# Reading a minibinder interface through its replacements

The target is a lipopolysaccharide-assembly protein from Coatesbacteria bacterium. Its binding site spans a strand, helical surfaces and a long loop that mixes aromatic and acidic side chains.

Target sequence: MAKIPISIPTMKKISRLLTLSILILLLSCKYYTFTPNLPKYIRDIHIMPFENATFEYGLEIDLTEKVIDKFISDGTLKVVDYSEADAILSGTIKSYKSIPVSYDEYEQVKDYKLMITLSIRFEDKNSREILWEEPSLSDYVHYYSSGSGGGIKTEYEARSELIEKIANDVVRRTIEGWW

The starting binder has 76 residues and meets the site with two helices: NKARDYYKYYLKKLKKIQEKYKQREKELQEEYFSGGSGGDSDYTEEEIKKMIKQYVYKEMYKEIRKLYEEMLKDQS

Predicted starting complex, target first:
Amino acid sequence: MAKIPISIPTMKKISRLLTLSILILLLSCKYYTFTPNLPKYIRDIHIMPFENATFEYGLEIDLTEKVIDKFISDGTLKVVDYSEADAILSGTIKSYKSIPVSYDEYEQVKDYKLMITLSIRFEDKNSREILWEEPSLSDYVHYYSSGSGGGIKTEYEARSELIEKIANDVVRRTIEGWW
Amino acid sequence: NKARDYYKYYLKKLKKIQEKYKQREKELQEEYFSGGSGGDSDYTEEEIKKMIKQYVYKEMYKEIRKLYEEMLKDQS
């Protein structure tokens, strides 16, 4: 028995209103780029130049430039000066170490592990609420000694690569919520 | 971009400060070790290099702190 007609006009109008309401809710989310822990009123970020507690010159310059460039390229948060910011990103480079990993046949170091450790904090400027922080973020890359057969990634190139990795991690944690 | 110009100014100044003190550290090491520097010192070469580096970093970070304070005030 398939002859029970259901009146659809009023249900169709209600469904259209619900559909429009759902679309409006979806349009209030730019692009489905929710970060579950990022308050929606945070739109402007200031990046403090990182402090450098190591004896390696220029680490904080390179890291700060890279982080700023990545936030600008991403575009989710607008990079601004301090007075205009909703939130502040700050941190300190705590260590920079080259650790021998292996030796060649002449007992010279063949392979190094370059490691940087930093503390970092992202906070709401007005409320002082910490949005996220990592007191000890570490990462590493490998590089080869010049004496291990040429084909060298220099320590400087490894440092640039490592700074790139850290900057990517920092931006990802801020924009996407670090899940 | 206004933010990029803002950071370019401060990061350029920070770089100049660090280059100055990097050169200063090199000069102090060369003066200490190549000019008969402190021969008969009670300190090893590595201890002296560490003392020079600590002195240079202390002086450098006095200037860097002033630069950061300027950065925070320029937005007012």
């Amino acid at each position: 028995m398939a002859k029970i007609p259901i009146s659809i006009p009023t249900m169709k109008k209600i469904s259209r209103l619900l559909t429009l309401s759902i679309l409006i809710l979806l349009l209030s989310c730019k692009y489905y780029t929710f970060t579950p822990n990022l308050p929606k009123y945070i739109r402007d970020i200031h990046i403090m130049p990182f402090e450098n507690a190591t004896f390696e010159y220029g680490l904080e310059i390179d890291l700060t430039e890279k982080v700023i460039d990545k936030f600008i390229s991403d575009g989710t948060l607008k990079v601004v000066d301090y007075s205009e910011a909703d939130a502040i990103l700050s941190g300190t480079i705590k260590s920079y170490k080259s650790i021998p990993v292996s030796y060649d046949e002449y007992e010279q170091v063949k392979d190094y592990k370059l490691m940087i450790t930093l503390s970092i904090r992202f906070e709401d400027k007005n409320s002082r609420e910490i949005l996220w922080e990592e007191p000890s973020l570490s990462d590493y890359v490998h590089y080869y000694s010049s004496g291990s057969g040429g084909g060298i990634k220099t320590e400087y190139e490894a440092r640039s690569e490592l700074i790139e990795k850290i900057a990517n991690d920092v931006v990802r944690r801020t924009i996407e919520g670090w899940w | 971009n206004k933010a990029r110009d803002y950071y370019k100014y401060y990061l350029k100044k920070l770089k100049k400060i660090q280059e100055k003190y990097k050169q200063r550290e090199k000069e102090l090491q060369e003066e200490y070790f190549s000019g008969g520097s402190g021969g008969d010192s009670d300190y090893t070469e590595e201890e002296i290099k560490k003392m020079i580096k600590q002195y240079v970093y202390k002086e450098m970070y006095k200037e860097i702190r002033k630069l950061y304070e300027e950065m925070l005030k320029d937005q007012s």

None of these binders has been made or assayed, so every structure and outcome is computed rather than measured. Each variant is compared with the parent sequence, the best design up to that point. Replacements always refer to the binder.

## 1. K22H

What happens when K22H puts a histidine in the first helix?

Prediction: The variant ranks worse. The parent's lysine lies against target Y57, and the shorter histidine may reach that ring less well. The variant's placement on the target is too uncertain to check this, and K22 stays.

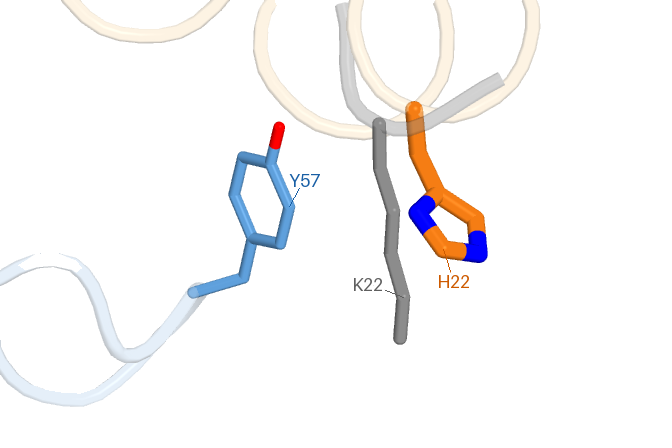
K22H beside target Y57, with the old side chain gray, the new one orange and target residues blue. The close-ups each come from a single predicted structure, whose polar contacts are dashed; some don't hold up in repeat predictions, and the text doesn't count them.

## 2. Y61R

How does the second helix take Y61R?

Prediction: It ranks better, and R61 enters the parent sequence. Arginine keeps tyrosine's hydrogen bond to the backbone of target N52 but gives up the packing there. A flexible, positive hydrogen-bond donor plausibly suits this acidic loop.

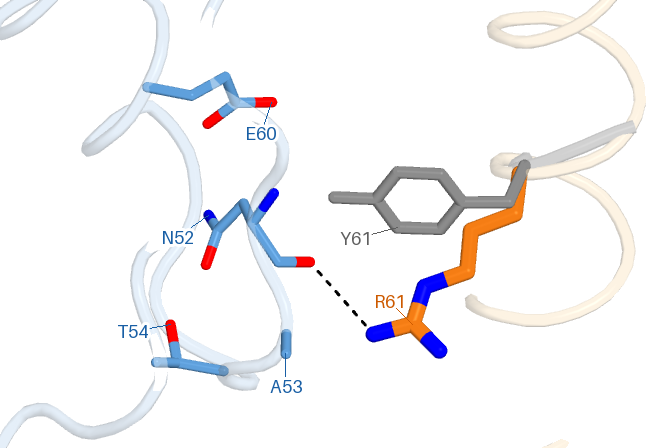
Y61R with target N52, A53, T54 and E60.

## 3. K15Y, Q18F and R61E

What comes of K15Y and Q18F in the first helix, with R61E in the second?

Prediction: This combination ranks far worse and is dropped. In the parent, K15 and Q18 rest on target I61, Q18 hydrogen-bonds to target E60 and the G58 backbone, and R61 bonds to the target N52 backbone. The variant has no reliable placement. Crowding by the rings or repulsion of the glutamate could be responsible.

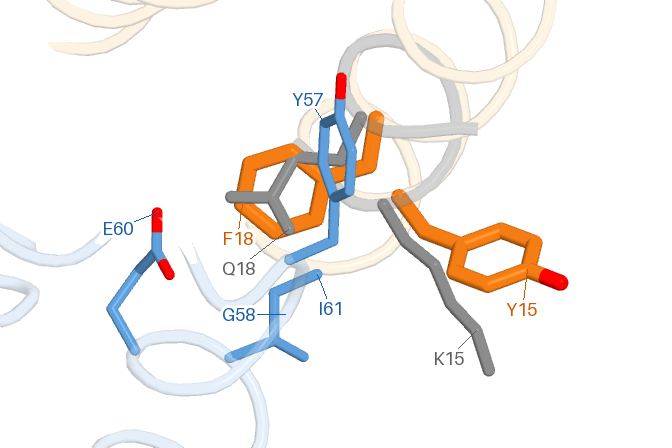
Q18F and K15Y with target Y57, G58, E60 and I61.

## 4. L14I, E25I and S76T

How do L14I and E25I in the first helix fare alongside S76T at the tail?

Prediction: They rank far worse, and the parent is unchanged. L14 normally touches target I61 and E25 hydrogen-bonds to target Y57, while S76 has no lasting contact. Isoleucine cannot make that bond and favors helices less than leucine does, but the variant's position is too uncertain to identify a cause.

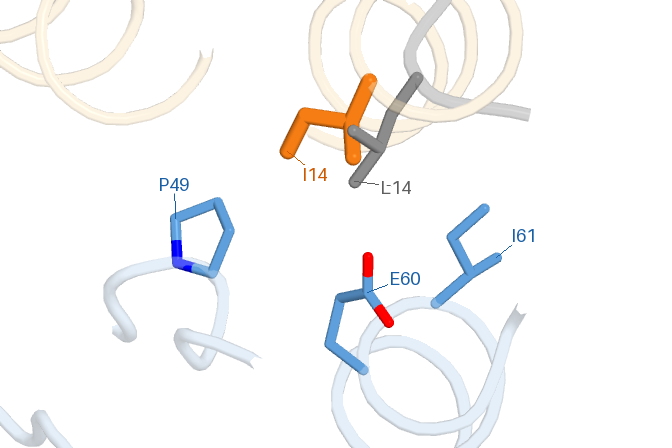
L14I with target P49, E60 and I61.

## 5. K15R and Q18L

What do K15R and Q18L, a helical turn apart, do together?

Prediction: The pair ranks better and is carried forward. R15 retains lysine's contact with target I61 and adds a salt bridge to target E65. L18 gives up glutamine's hydrogen bonds and nestles against target E60 and I61. Charge pairing and nonpolar packing may both help, even though binder Q75 loses contact with target D81 and Y82.

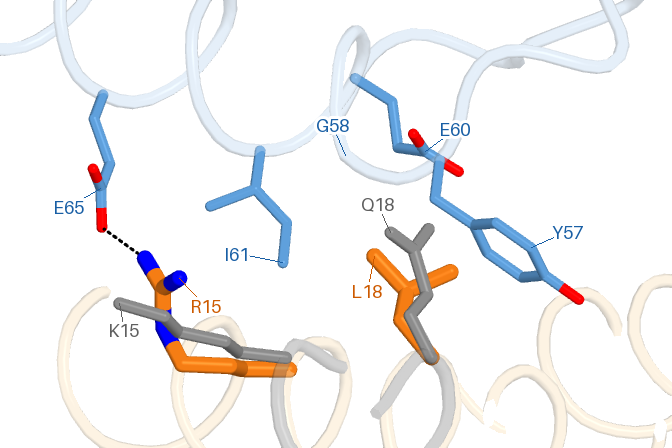
Q18L and K15R with target Y57, G58, E60, I61 and E65.

## 6. L18Q and K22E

What if L18Q restores glutamine while K22E reverses a nearby charge?

Prediction: The result ranks far worse, so neither is kept. Q18 recovers its hydrogen bonds to target G58 and E60, and E22 still touches target Y57. Elsewhere, binder Y68 loses its bond to the target F50 backbone. Restoring polar contacts need not improve a design.

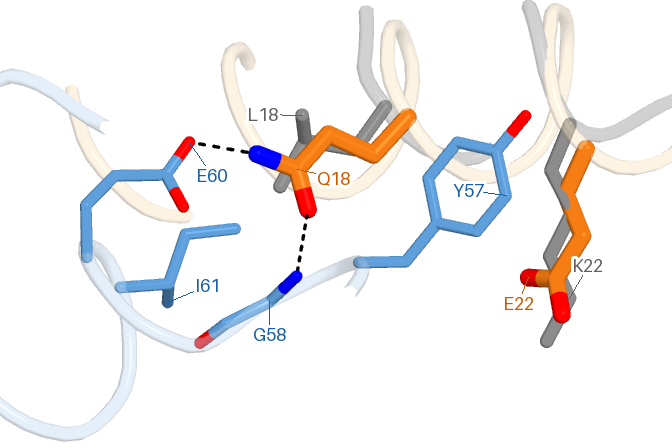
L18Q and K22E with target Y57, G58, E60 and I61.

## 7. Q54E

Does adding a negative charge to the second helix with Q54E matter?

Prediction: The ranking is about the same, and Q54 remains. Both side chains only graze target F55, which probably leaves little to gain or lose.

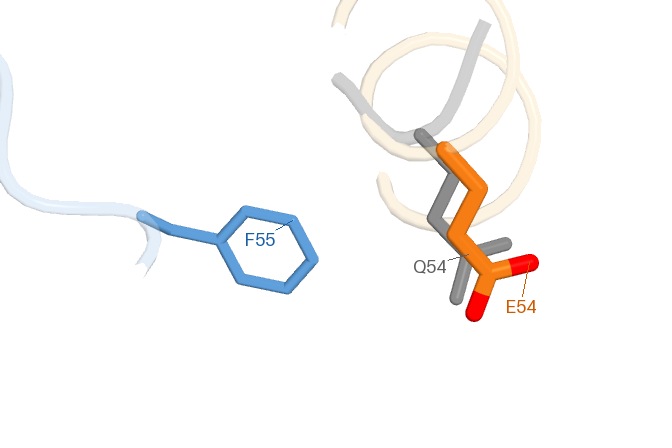
Q54E beside target F55.

## 8. Q54L and Y68F

How does the second helix respond to the less polar Q54L and Y68F?

Prediction: This variant ranks far worse and is set aside. Position 54 still just brushes target F55. F68 stays against target P49 but lacks the hydroxyl that bonded to the target F50 backbone, and binder R61 loses its bond to target N52. Weaker anchoring on this loop may contribute, though neither replacement is tested alone.

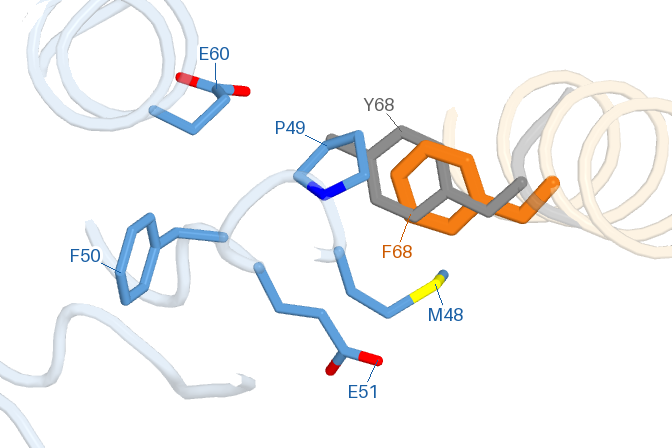
Y68F with target M48, P49, F50, E51 and E60.

## 9. L11S and Y68D

What follows when L11S and Y68D put a small polar residue in each helix?

Prediction: The design ranks worse, leaving the parent in place. S11 trades leucine's packing on target T64 and E65 for a hydrogen bond to E65. D68 keeps none of tyrosine's contacts with target P49 and F50. The new bond seems not to repay the lost packing.

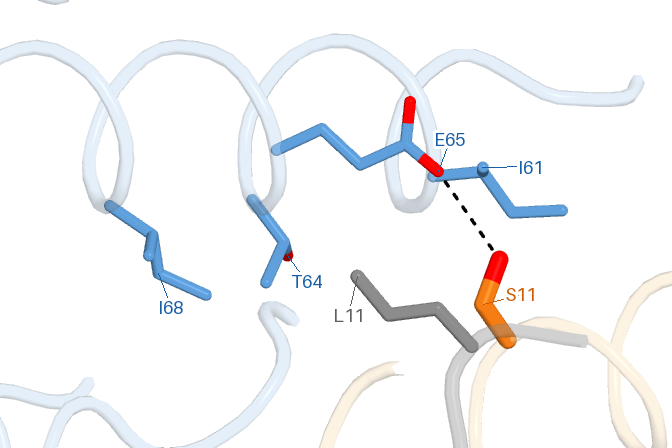
L11S with target I61, T64, E65 and I68.

## 10. K22E

What does K22E do by itself?

Prediction: Alone, it ranks worse and is not kept. Glutamate touches target Y57 just as lysine does, so the contacts do not explain the drop, although nearby target acids might repel it. The larger loss in variant 6 suggests that L18Q carries its own cost.

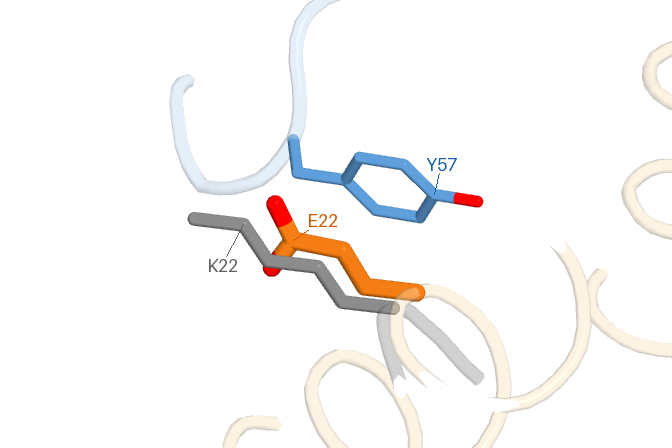
K22E beside target Y57.

## 11. Y7T, L18K and Y57F

How do Y7T and L18K in the first helix combine with Y57F in the second?

Prediction: Together they rank far worse and are discarded. Y7 hydrogen-bonds to target H46 and the I47 backbone while packing on these residues, I68 and V79. Threonine reaches only target I68. K18 forms a salt bridge with target E60 but leaves I61, and F57 packs on the loop without tyrosine's bond to the target F55 backbone. Losing the well-connected Y7 is a plausible cause, but it is not isolated.

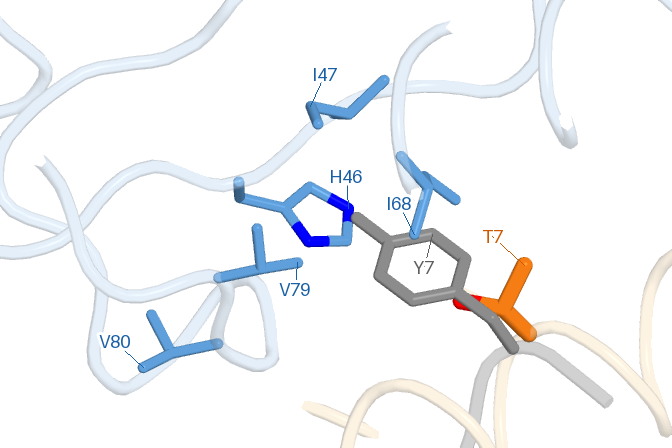
Y7T with target H46, I47, I68, V79 and V80.

## 12. R15G and L18R

What if R15G and L18R move the arginine one turn along the first helix?

Prediction: The variant ranks far worse, so R15 and L18 stay. R18 pairs with target E60 but loses leucine's contact with I61. Glycine gives up the salt bridge to target E65, hardly reaches I61 and may loosen the helix. Both replacements thus reduce contact with the same nonpolar side chain.

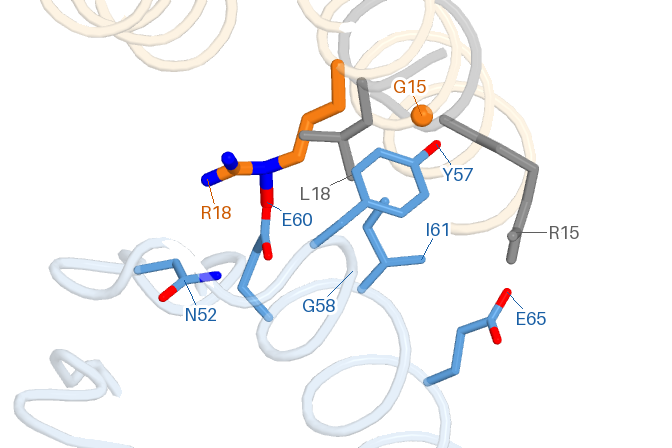
L18R and R15G with target N52, Y57, G58, E60, I61 and E65.

## 13. Y57A, Y68N and L72Y

What happens when Y57A, Y68N and L72Y redistribute the second helix's tyrosines?

Prediction: The set ranks better and becomes the parent sequence. Y72 keeps leucine's contacts with target M48 and Y82, extends to P49 and hydrogen-bonds to H46. A57 still touches target F55 and Y57, while N68 only skims P49, and both lose their bonds to the target backbone. Binder R15 gains a salt bridge to target D62 as binder R4 loses one to D69. The broader reach of Y72 may offset the losses, but credit belongs to the whole set.

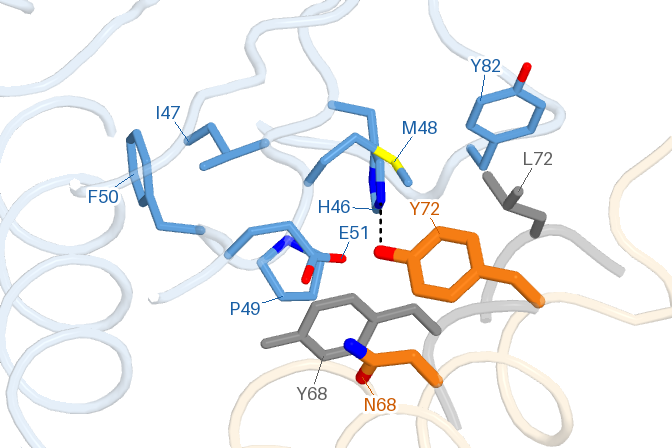
L72Y and Y68N with target H46, I47, M48, P49, F50, E51 and Y82.

## 14. L18M

How does L18M, an exchange of nonpolar side chains in the first helix, fare?

Prediction: It ranks far worse, and leucine is retained. Methionine still meets target Y57 and I61 but misses G58, and binder R65 loses its salt bridge to target E51. Leucine's branched shape seems to matter here, although these modest contact changes do not fully explain so large a drop.

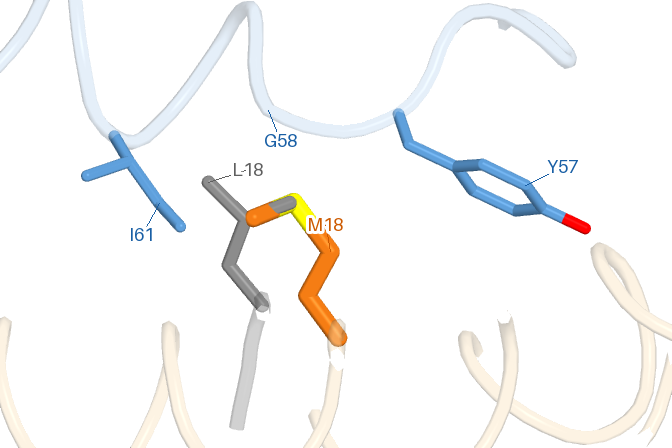
L18M with target Y57, G58 and I61.

## 15. K22E and Q54E

What do K22E and Q54E do together in the current parent?

Prediction: They rank about level with it and are not adopted. Positions 22 and 54 keep touching target Y57 and F55, respectively, while the bridge from binder R65 to target E51 disappears. The contacts do not explain why the earlier K22E penalty is absent, and it may depend on the surrounding sequence.

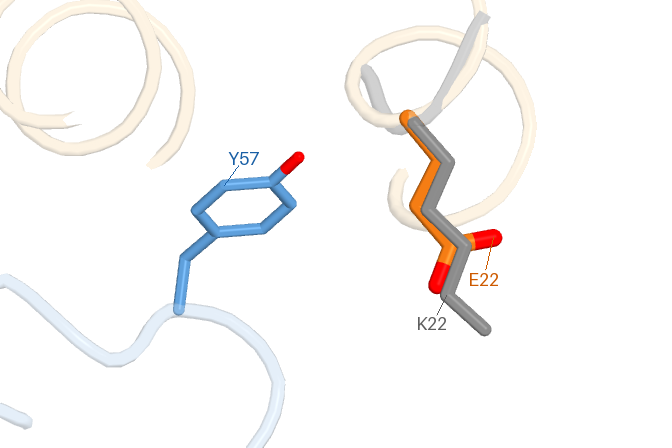
K22E near target Y57.

## 16. K58N

What is the effect of K58N in the second helix?

Prediction: The rank is essentially unchanged, so K58 stays. Lysine lies against target F55, whereas the shorter asparagine scarcely reaches it. This contact appears to contribute little.

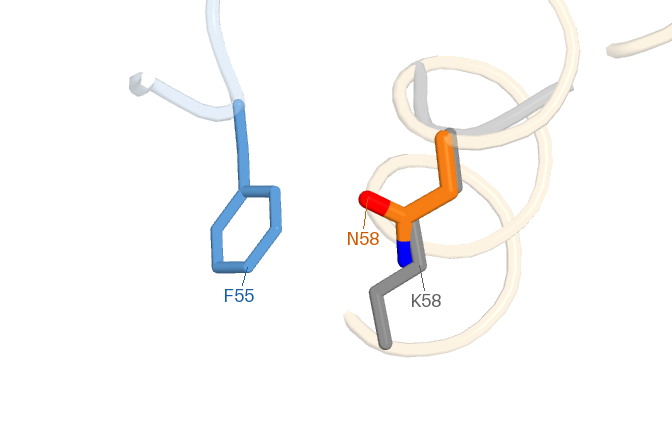
K58N beside target F55.

## The resulting design

Variant 13 is the overall best, carrying K15R, Q18L, Y57A, Y61R, Y68N and L72Y. It ranks far better than the start, and its predicted interface is confident.

Final sequence: NKARDYYKYYLKKLRKILEKYKQREKELQEEYFSGGSGGDSDYTEEEIKKMIKQYVAKEMRKEIRKLNEEMYKDQS

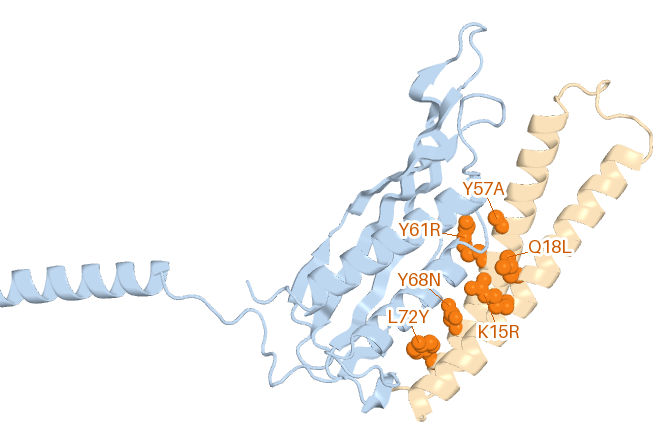
The final complex, with the target pale blue, the binder pale orange and side chains that differ from the start as orange spheres.

## What this target wants

The predictions favor a binder that covers target I61 with L14, R15 and L18. Leucine is preferred at binder position 18, where even methionine ranks far worse. Arginine suits position 15, reaching target D62 and E65, and position 61, bonding to the backbone of target N52 and T54.

The favored design also holds target H46 with binder Y7 and Y72, whose rings cover the neighboring nonpolar surface. Binder K22 and E25 meet target Y57. Binder positions 54 and 58 look tolerant of the polar replacements tried, and 57 and 68 can be small when accompanied by Y72.

The predictions argue against trading nonpolar packing for an isolated hydrogen bond or salt bridge, and against histidine or, in some backgrounds, glutamate at position 22. Shrinking binder Y7, L11 or R15 also looks unfavorable, though that evidence comes only from combined replacements.